Researcher: The target is a DUF721 domain-containing protein from Candidatus Terrybacteria: MGFLHLKQIIERERDAHPALREVGKIDGLRQAWETRGIALIPAPLQAHARSTVRLEAFRRECVVLRTEDASTAALLMMVRRDLLEVFRGHCPELSVRDVVIRHS

The starting design is an 84-residue minibinder: EEEEEEELLEEIEEFEEELEERIKEARRKLSGRERDKIFEILQQAMQHIRRLARDPNVSPEEVYERLLYLRGVIEFIFRRLLRR

Predicted complex (target, then binder):
Amino acid sequence: MGFLHLKQIIERERDAHPALREVGKIDGLRQAWETRGIALIPAPLQAHARSTVRLEAFRRECVVLRTEDASTAALLMMVRRDLLEVFRGHCPELSVRDVVIRHS
Amino acid sequence: EEEEEEELLEEIEEFEEELEERIKEARRKLSGRERDKIFEILQQAMQHIRRLARDPNVSPEEVYERLLYLRGVIEFIFRRLLRR
Repeated sequence: MGFLHLKQIIERERDAHPALREVGKIDGLRQAWETRGIALIPAPLQAHARSTVRLEAFRRECVVLRTEDASTAALLMMVRRDLLEVFRGHCPELSVRDVVIRHS
Repeated sequence: EEEEEEELLEEIEEFEEELEERIKEARRKLSGRERDKIFEILQQAMQHIRRLARDPNVSPEEVYERLLYLRGVIEFIFRRLLRR
């Protein structure tokens, strides 16, 4: 293993693969959603909400949550500002600006 | 039994009517741009459930379960908005 060149190789691979950079940021946010975000939802509704919501992306400092279920989309919209505070508290280094709820 | 299925479908229709009236009441009492978006999505949720209720491949029990979930969502939203 070439110690002096390994850093340059890793940085080149990371720069050439935008998806790898995105995965690193998304993992922390997914953990925040799965632990603290879901807890904002009333307990009887959590199982279904957990099964239909996906953290899709982190783009332009916005966390994108997607769900195909319109009822769950309305629920997420209602707690959107609380979700923002969860993401900011759990991942302060990402400087999360907003949470975007997409229904499709 | 055909009689049991018909009774369930009638109960679903009554449930749908109750939810529609609750959504309409909330829209009249609680206005605002962000609140309007939430209520537009709630209307979409009801319309989707109505489509599922007419889909022969979707059981009435599944439709009823989705209605109960929507009811819980609406109750949570109402409690949160009306406590101001």

Where do they meet?

Modeller: All structures and binding effects here are computed predictions, with no experimental measurement behind them. The binder's second and third helices lie against a largely nonpolar helical stretch of the target, A70 to D82, flanked by target P42, L45, H48 and H103. Each round mutates the best design so far, called the parent.

Researcher: Does the binder attach better after K37R+V73R?

Modeller: No, it is predicted to attach far less well. In the parent, binder K37 rests on target M77, and binder V73 on target S71 and L75. The variant has no reliable pose. A long, charged arginine probably fits poorly in valine's place, though the two mutations are not separated. The parent stays.

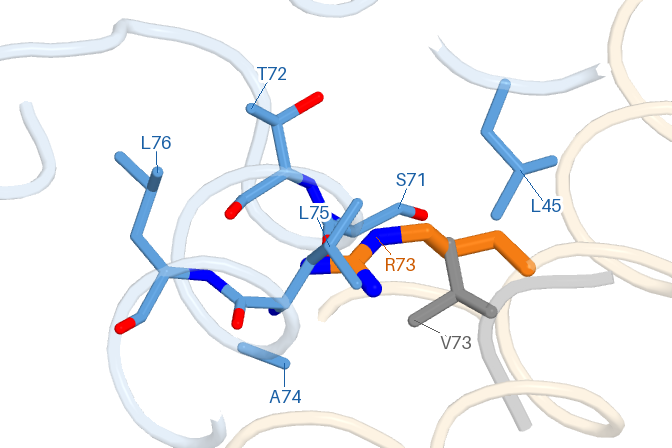
V73R laid onto the parent's pose near target S71 and L75, with the old side chain gray, the new one orange and target residues blue. Dashes in these pictures mark polar contacts in a single prediction; only those that persist from model to model count as bonds in the text.

Researcher: True or false: Q47K+I77V would outperform the parent.

Modeller: True, it is predicted to bind better. Binder position 47, in helix 2, has no lasting target contact either way. In helix 3, binder I77 touches target A74 and M78, while the shorter valine keeps only M78. It may relieve crowding, but the contacts do not establish that. Both mutations carry forward.

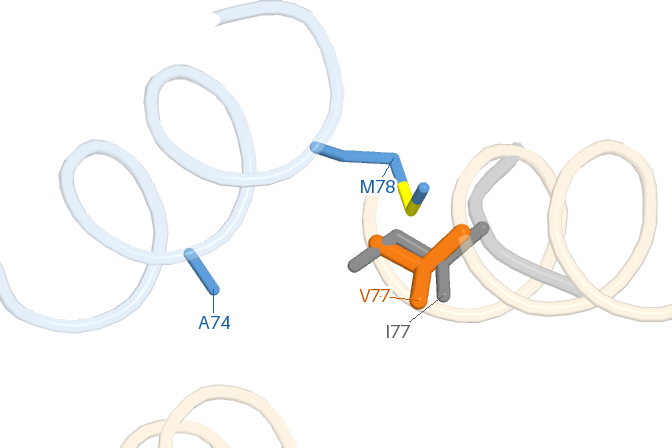
I77V beside target A74 and M78.

Researcher: Briefly, how does E10K+E62Q+Y69F+R83A change binding?

Modeller: It erodes predicted binding. Of these binder residues, only Y69 in helix 3 steadily engages the target, lying against its L45, H48 and S71 and hydrogen bonding to its T72. Phenylalanine keeps the packing but lacks the hydroxyl for that bond. This is a plausible cause, although the other mutations also shift the binder's charge. None is kept.

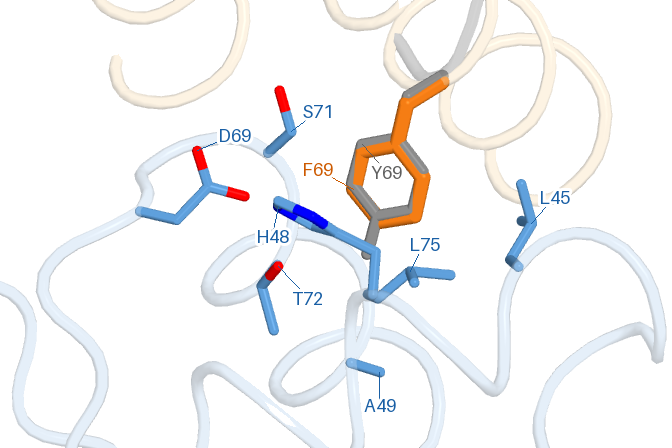
Y69F among target L45, H48, S71 and T72.

Researcher: Suppose V73L+R80F is introduced. What happens to binding?

Modeller: Predicted binding decreases sharply. Binder R80, in helix 3, lies against target M78 and forms a salt bridge with target D82, which phenylalanine cannot do. Leucine at binder 73 adds bulk beside target S71 and L75. Either could matter, but the variant cannot be placed with confidence. The parent stands.

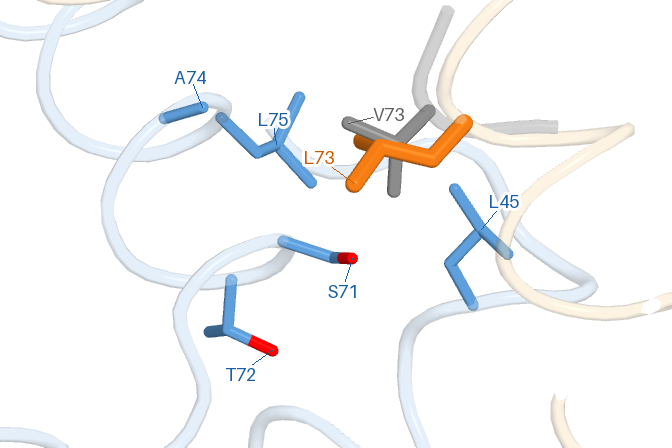
V73L near target S71, T72 and L75.

Researcher: Is attachment any better with K37A+Y69F+V73G+V77P?

Modeller: No, it is expected to be far weaker. No dependable pose emerges, so the reasons are inferred. Alanine and glycine strip away binder side chains that meet target M77, S71 and L75, and phenylalanine cannot hydrogen bond to target T72. Glycine and proline may also destabilize binder helix 3, where V77 meets target M78. The set is dropped.

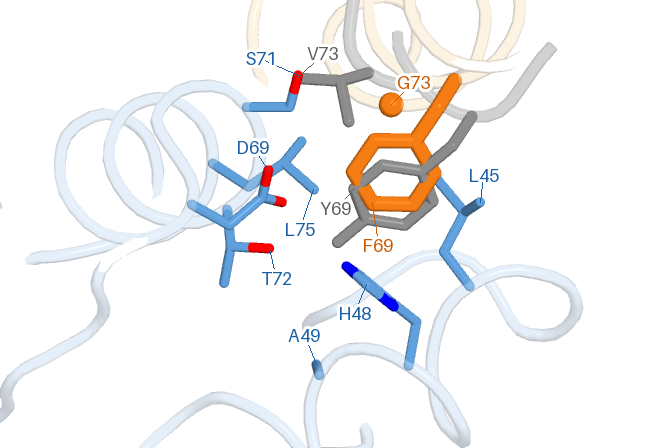
Y69F and V73G with target L45, H48, S71, T72 and L75.

Researcher: True or false: I41L+R50K would bind more strongly than the parent.

Modeller: True, according to the prediction. Binder I41, in helix 2, contacts target A70, A74 and M77. Leucine gives up M77 but adds target A73 and H103, so branching farther from the backbone may suit this surface. Binder position 50 makes no steady contact, which leaves leucine the likelier contributor, though it is not isolated. This becomes the parent.

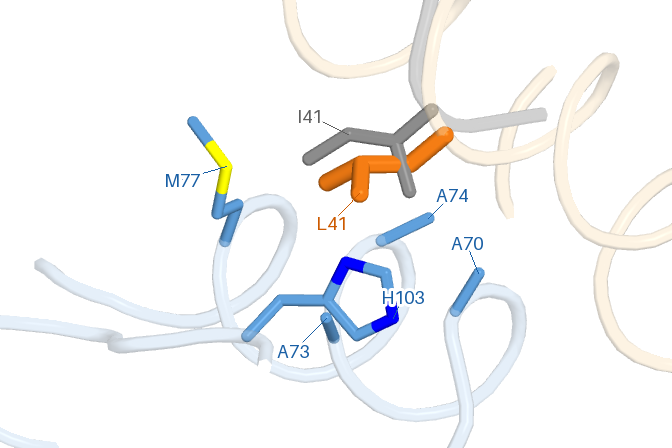
I41L against target A70, A73, A74, M77 and H103.

Researcher: What does D36N+E40D+N57G+R71K do to binding?

Modeller: It boosts modelled binding. Binder positions 36 and 40 lie in helix 2, 57 in a loop and 71 in helix 3. None holds a target contact before or after, so contacts do not explain the gain. An effect on the binder's own fold, such as glycine easing the turn, is possible. All four are carried forward.

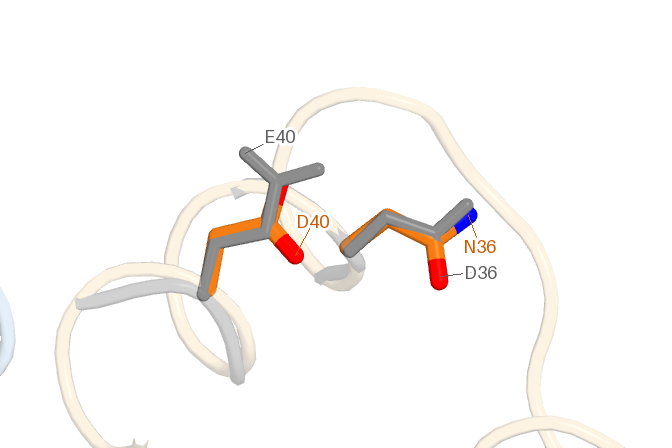
D36N and E40D on the binder, with no target residue near enough to draw.

Researcher: What happens if Q44N+A45N goes in?

Modeller: Computed binding decreases. In helix 2, binder Q44 grazes target A70 and H103, and the shorter asparagine loses that touch. Binder A45 sits against target A70 and S71. Asparagine there keeps A70 and hydrogen bonds to S71, but the new bond may not repay the cost of taking a larger polar group out of water. Neither is kept.

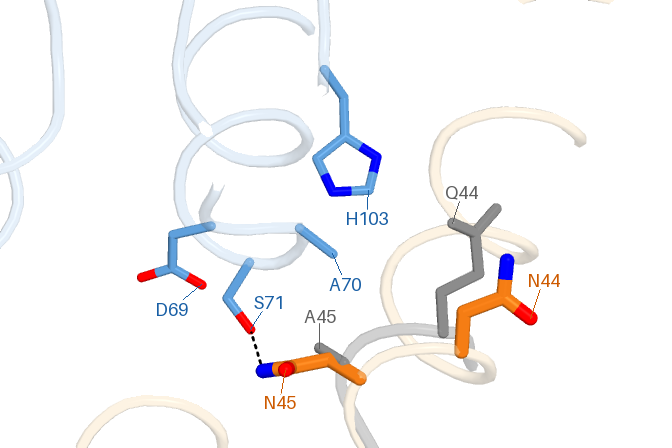
A45N and Q44N near target D69, A70, S71 and H103.

Researcher: Does E34D+L70Y+V73W+R80N make the binder attach better?

Modeller: No, predicted attachment is much poorer. The parent has salt bridges from binder E34 to target R80 and from binder R80 to target D82, and asparagine cannot maintain the latter. Binder L70 only brushes target S71, where binder V73 also sits, so two large aromatics could crowd that spot. With no trustworthy pose, that remains inference. The parent is unchanged.

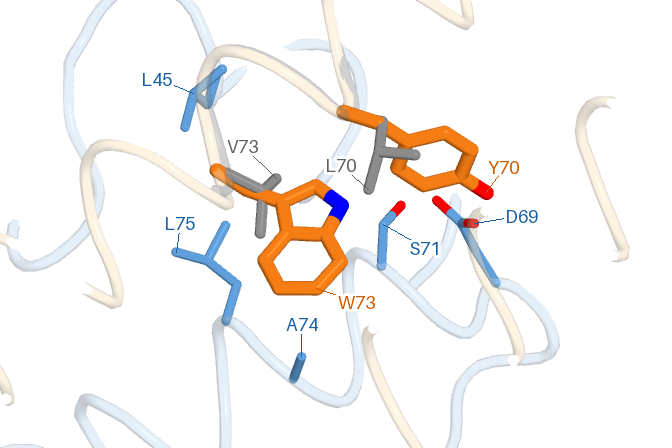
V73W and L70Y laid onto the parent's pose near target L45, S71 and L75.

Researcher: True or false: K37E+L41K would beat the parent.

Modeller: False, the two are predicted to roughly tie. Glutamate at binder 37 scarcely reaches target M77, and binder E34 loses its packing there. Lysine at binder 41 keeps target A73, A74 and H103, trades A70 for M77, and hydrogen bonds to H103. Binder F76 also gains target M78. Lysine's hydrocarbon stem seems able to stand in for leucine, and gains may offset losses. The parent stays.

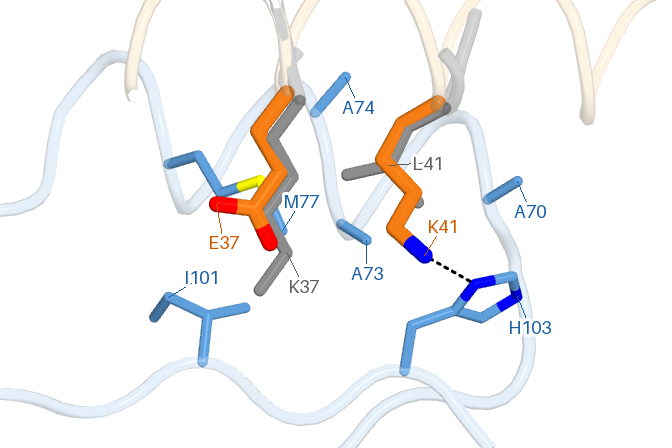
L41K and K37E with target A73, A74, M77 and H103.

Researcher: How does K37Y+I38V+L42M+Q44H alter binding?

Modeller: It leaves predicted binding about as it is. Along binder helix 2, Y37 still meets target M77, and V38 still meets target M77 and M78. Binder M42 has less contact with target A74 than leucine does, while binder H44 settles more fully on target A70 and H103. This face appears fairly tolerant, but the set is not adopted.

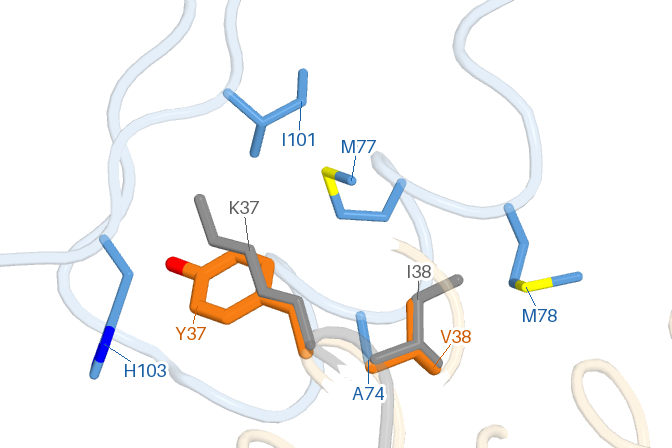
I38V and K37Y near target A74, M77 and M78.

Researcher: Suppose the mutations are L42I+Y69H+V73S+F76L. What happens?

Modeller: Modelled binding decreases greatly. Binder H69 keeps target L45 and H48 but loses S71 and the hydrogen bond to T72. Binder S73 retains only target L75. Binder F76 spans target P42, L75 and V79, whereas leucine misses V79, and binder I42 hardly reaches target A74. The loss probably reflects thinner contact across the site. The parent remains.

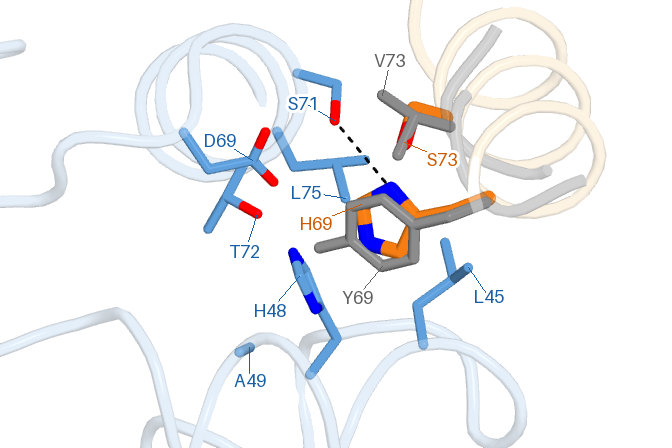
Y69H and V73S among target L45, H48, S71, T72 and L75.

Researcher: After I38V+A45S, does the binder attach better?

Modeller: No, it is predicted to attach about as before. Valine at binder 38 preserves isoleucine's contacts with target M77 and M78. Serine at binder 45 keeps target S71 but loses A70, and may be small enough to fit at little cost. Neither carries forward.

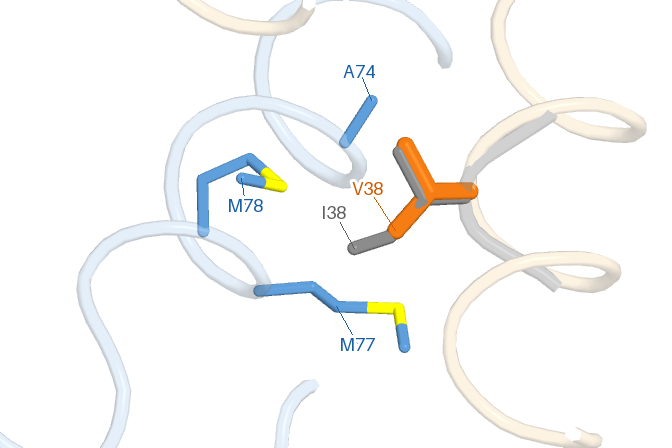
I38V beside target A74, M77 and M78.

Researcher: True or false: K37I+A45H+L70N+V73M would outperform the parent.

Modeller: False, it is expected to underperform by a wide margin. In the parent, binder K37 meets target M77, while binder A45, V73 and, faintly, L70 converge on target S71. Histidine and methionine may overfill that close approach, but the variant's placement is too uncertain to tell. It is set aside.

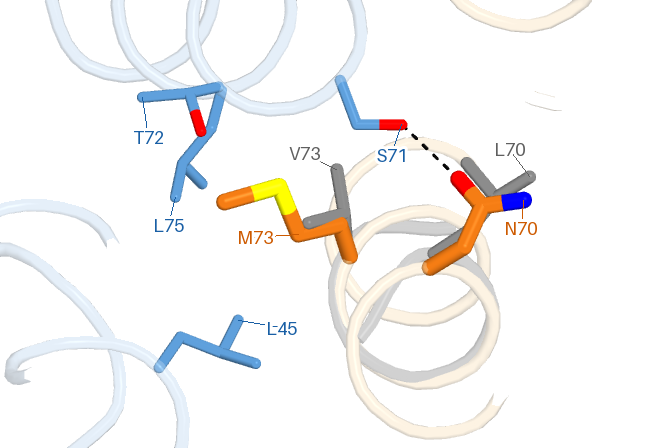
V73M and L70N near target L45, S71, T72 and L75.

Researcher: Briefly, what is the effect of E34D+A45I+Y69L+F76L?

Modeller: It severely erodes predicted binding. The leucines replace binder rings that cover target L45, H48 and S71 on one side and P42, L75 and V79 on the other, and the hydroxyl that bonds to target T72 goes too. Isoleucine at binder 45 adds bulk by target A70. These are only likely causes, since no convincing pose results. The parent is retained.

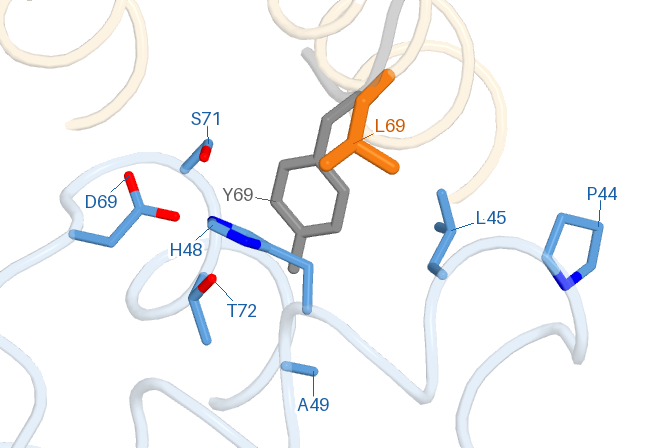
Y69L laid onto the parent's pose near target L45, H48, S71 and T72.

Researcher: What happens to binding with E34D+Q44E?

Modeller: Predicted binding stays about level. Aspartate at binder 34, in helix 2, keeps both the contact with target M77 and the salt bridge to target R80. Binder E44 lies against target A70 and H103 and gains a hydrogen bond to H103, perhaps too exposed to water to add much. The parent stays.

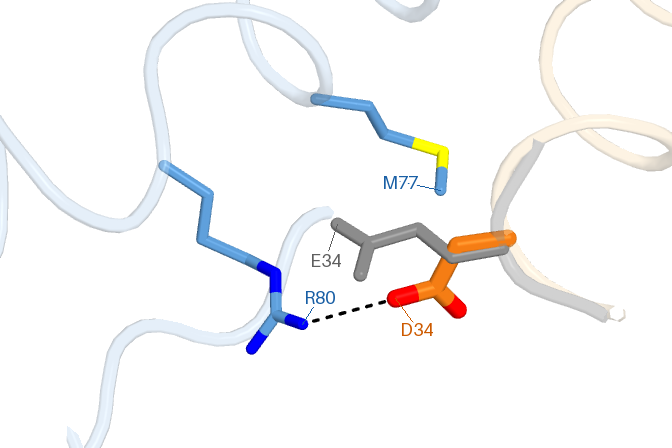
E34D with target M77 and R80.

Researcher: Which design is best overall?

Modeller: The one from round seven, predicted to bind far better than the start, with a confidently modelled interface. It carries D36N+E40D+I41L+Q47K+R50K+N57G+R71K+I77V: EEEEEEELLEEIEEFEEELEERIKEARRKLSGRERNKIFDLLQQAMKHIKRLARDPGVSPEEVYERLLYLKGVIEFVFRRLLRR

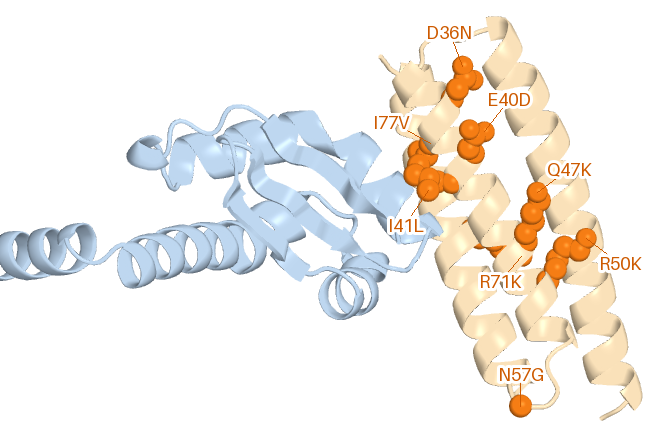
The whole final complex, with the target pale blue, the binder pale orange and side chains that differ from the start as orange spheres.

Researcher: What does this target want from a binder?

Modeller: On binder helix 3, the predictions favor tyrosine at 69 for packing and a hydrogen bond to target T72, compact valines at 73 and 77, and phenylalanine at 76 to reach target V79. Binder R80 pairs with target D82 and joins binder L81 on target M78.

On binder helix 2, they favor an acid at 34 facing target R80, nonpolar side chains at 38 and 42, leucine at 41 and a small residue at 45. Binder positions 37 and 44 appear more permissive.

They argue against adding bulk near target S71, removing the binder's aromatic rings at 69 and 76, or putting helix breakers in helix 3. Every variant replacing binder V73 is predicted to bind far worse, although each carries other mutations too. An added hydrogen bond does not guarantee a gain, so the predictions favor preserving close nonpolar packing first.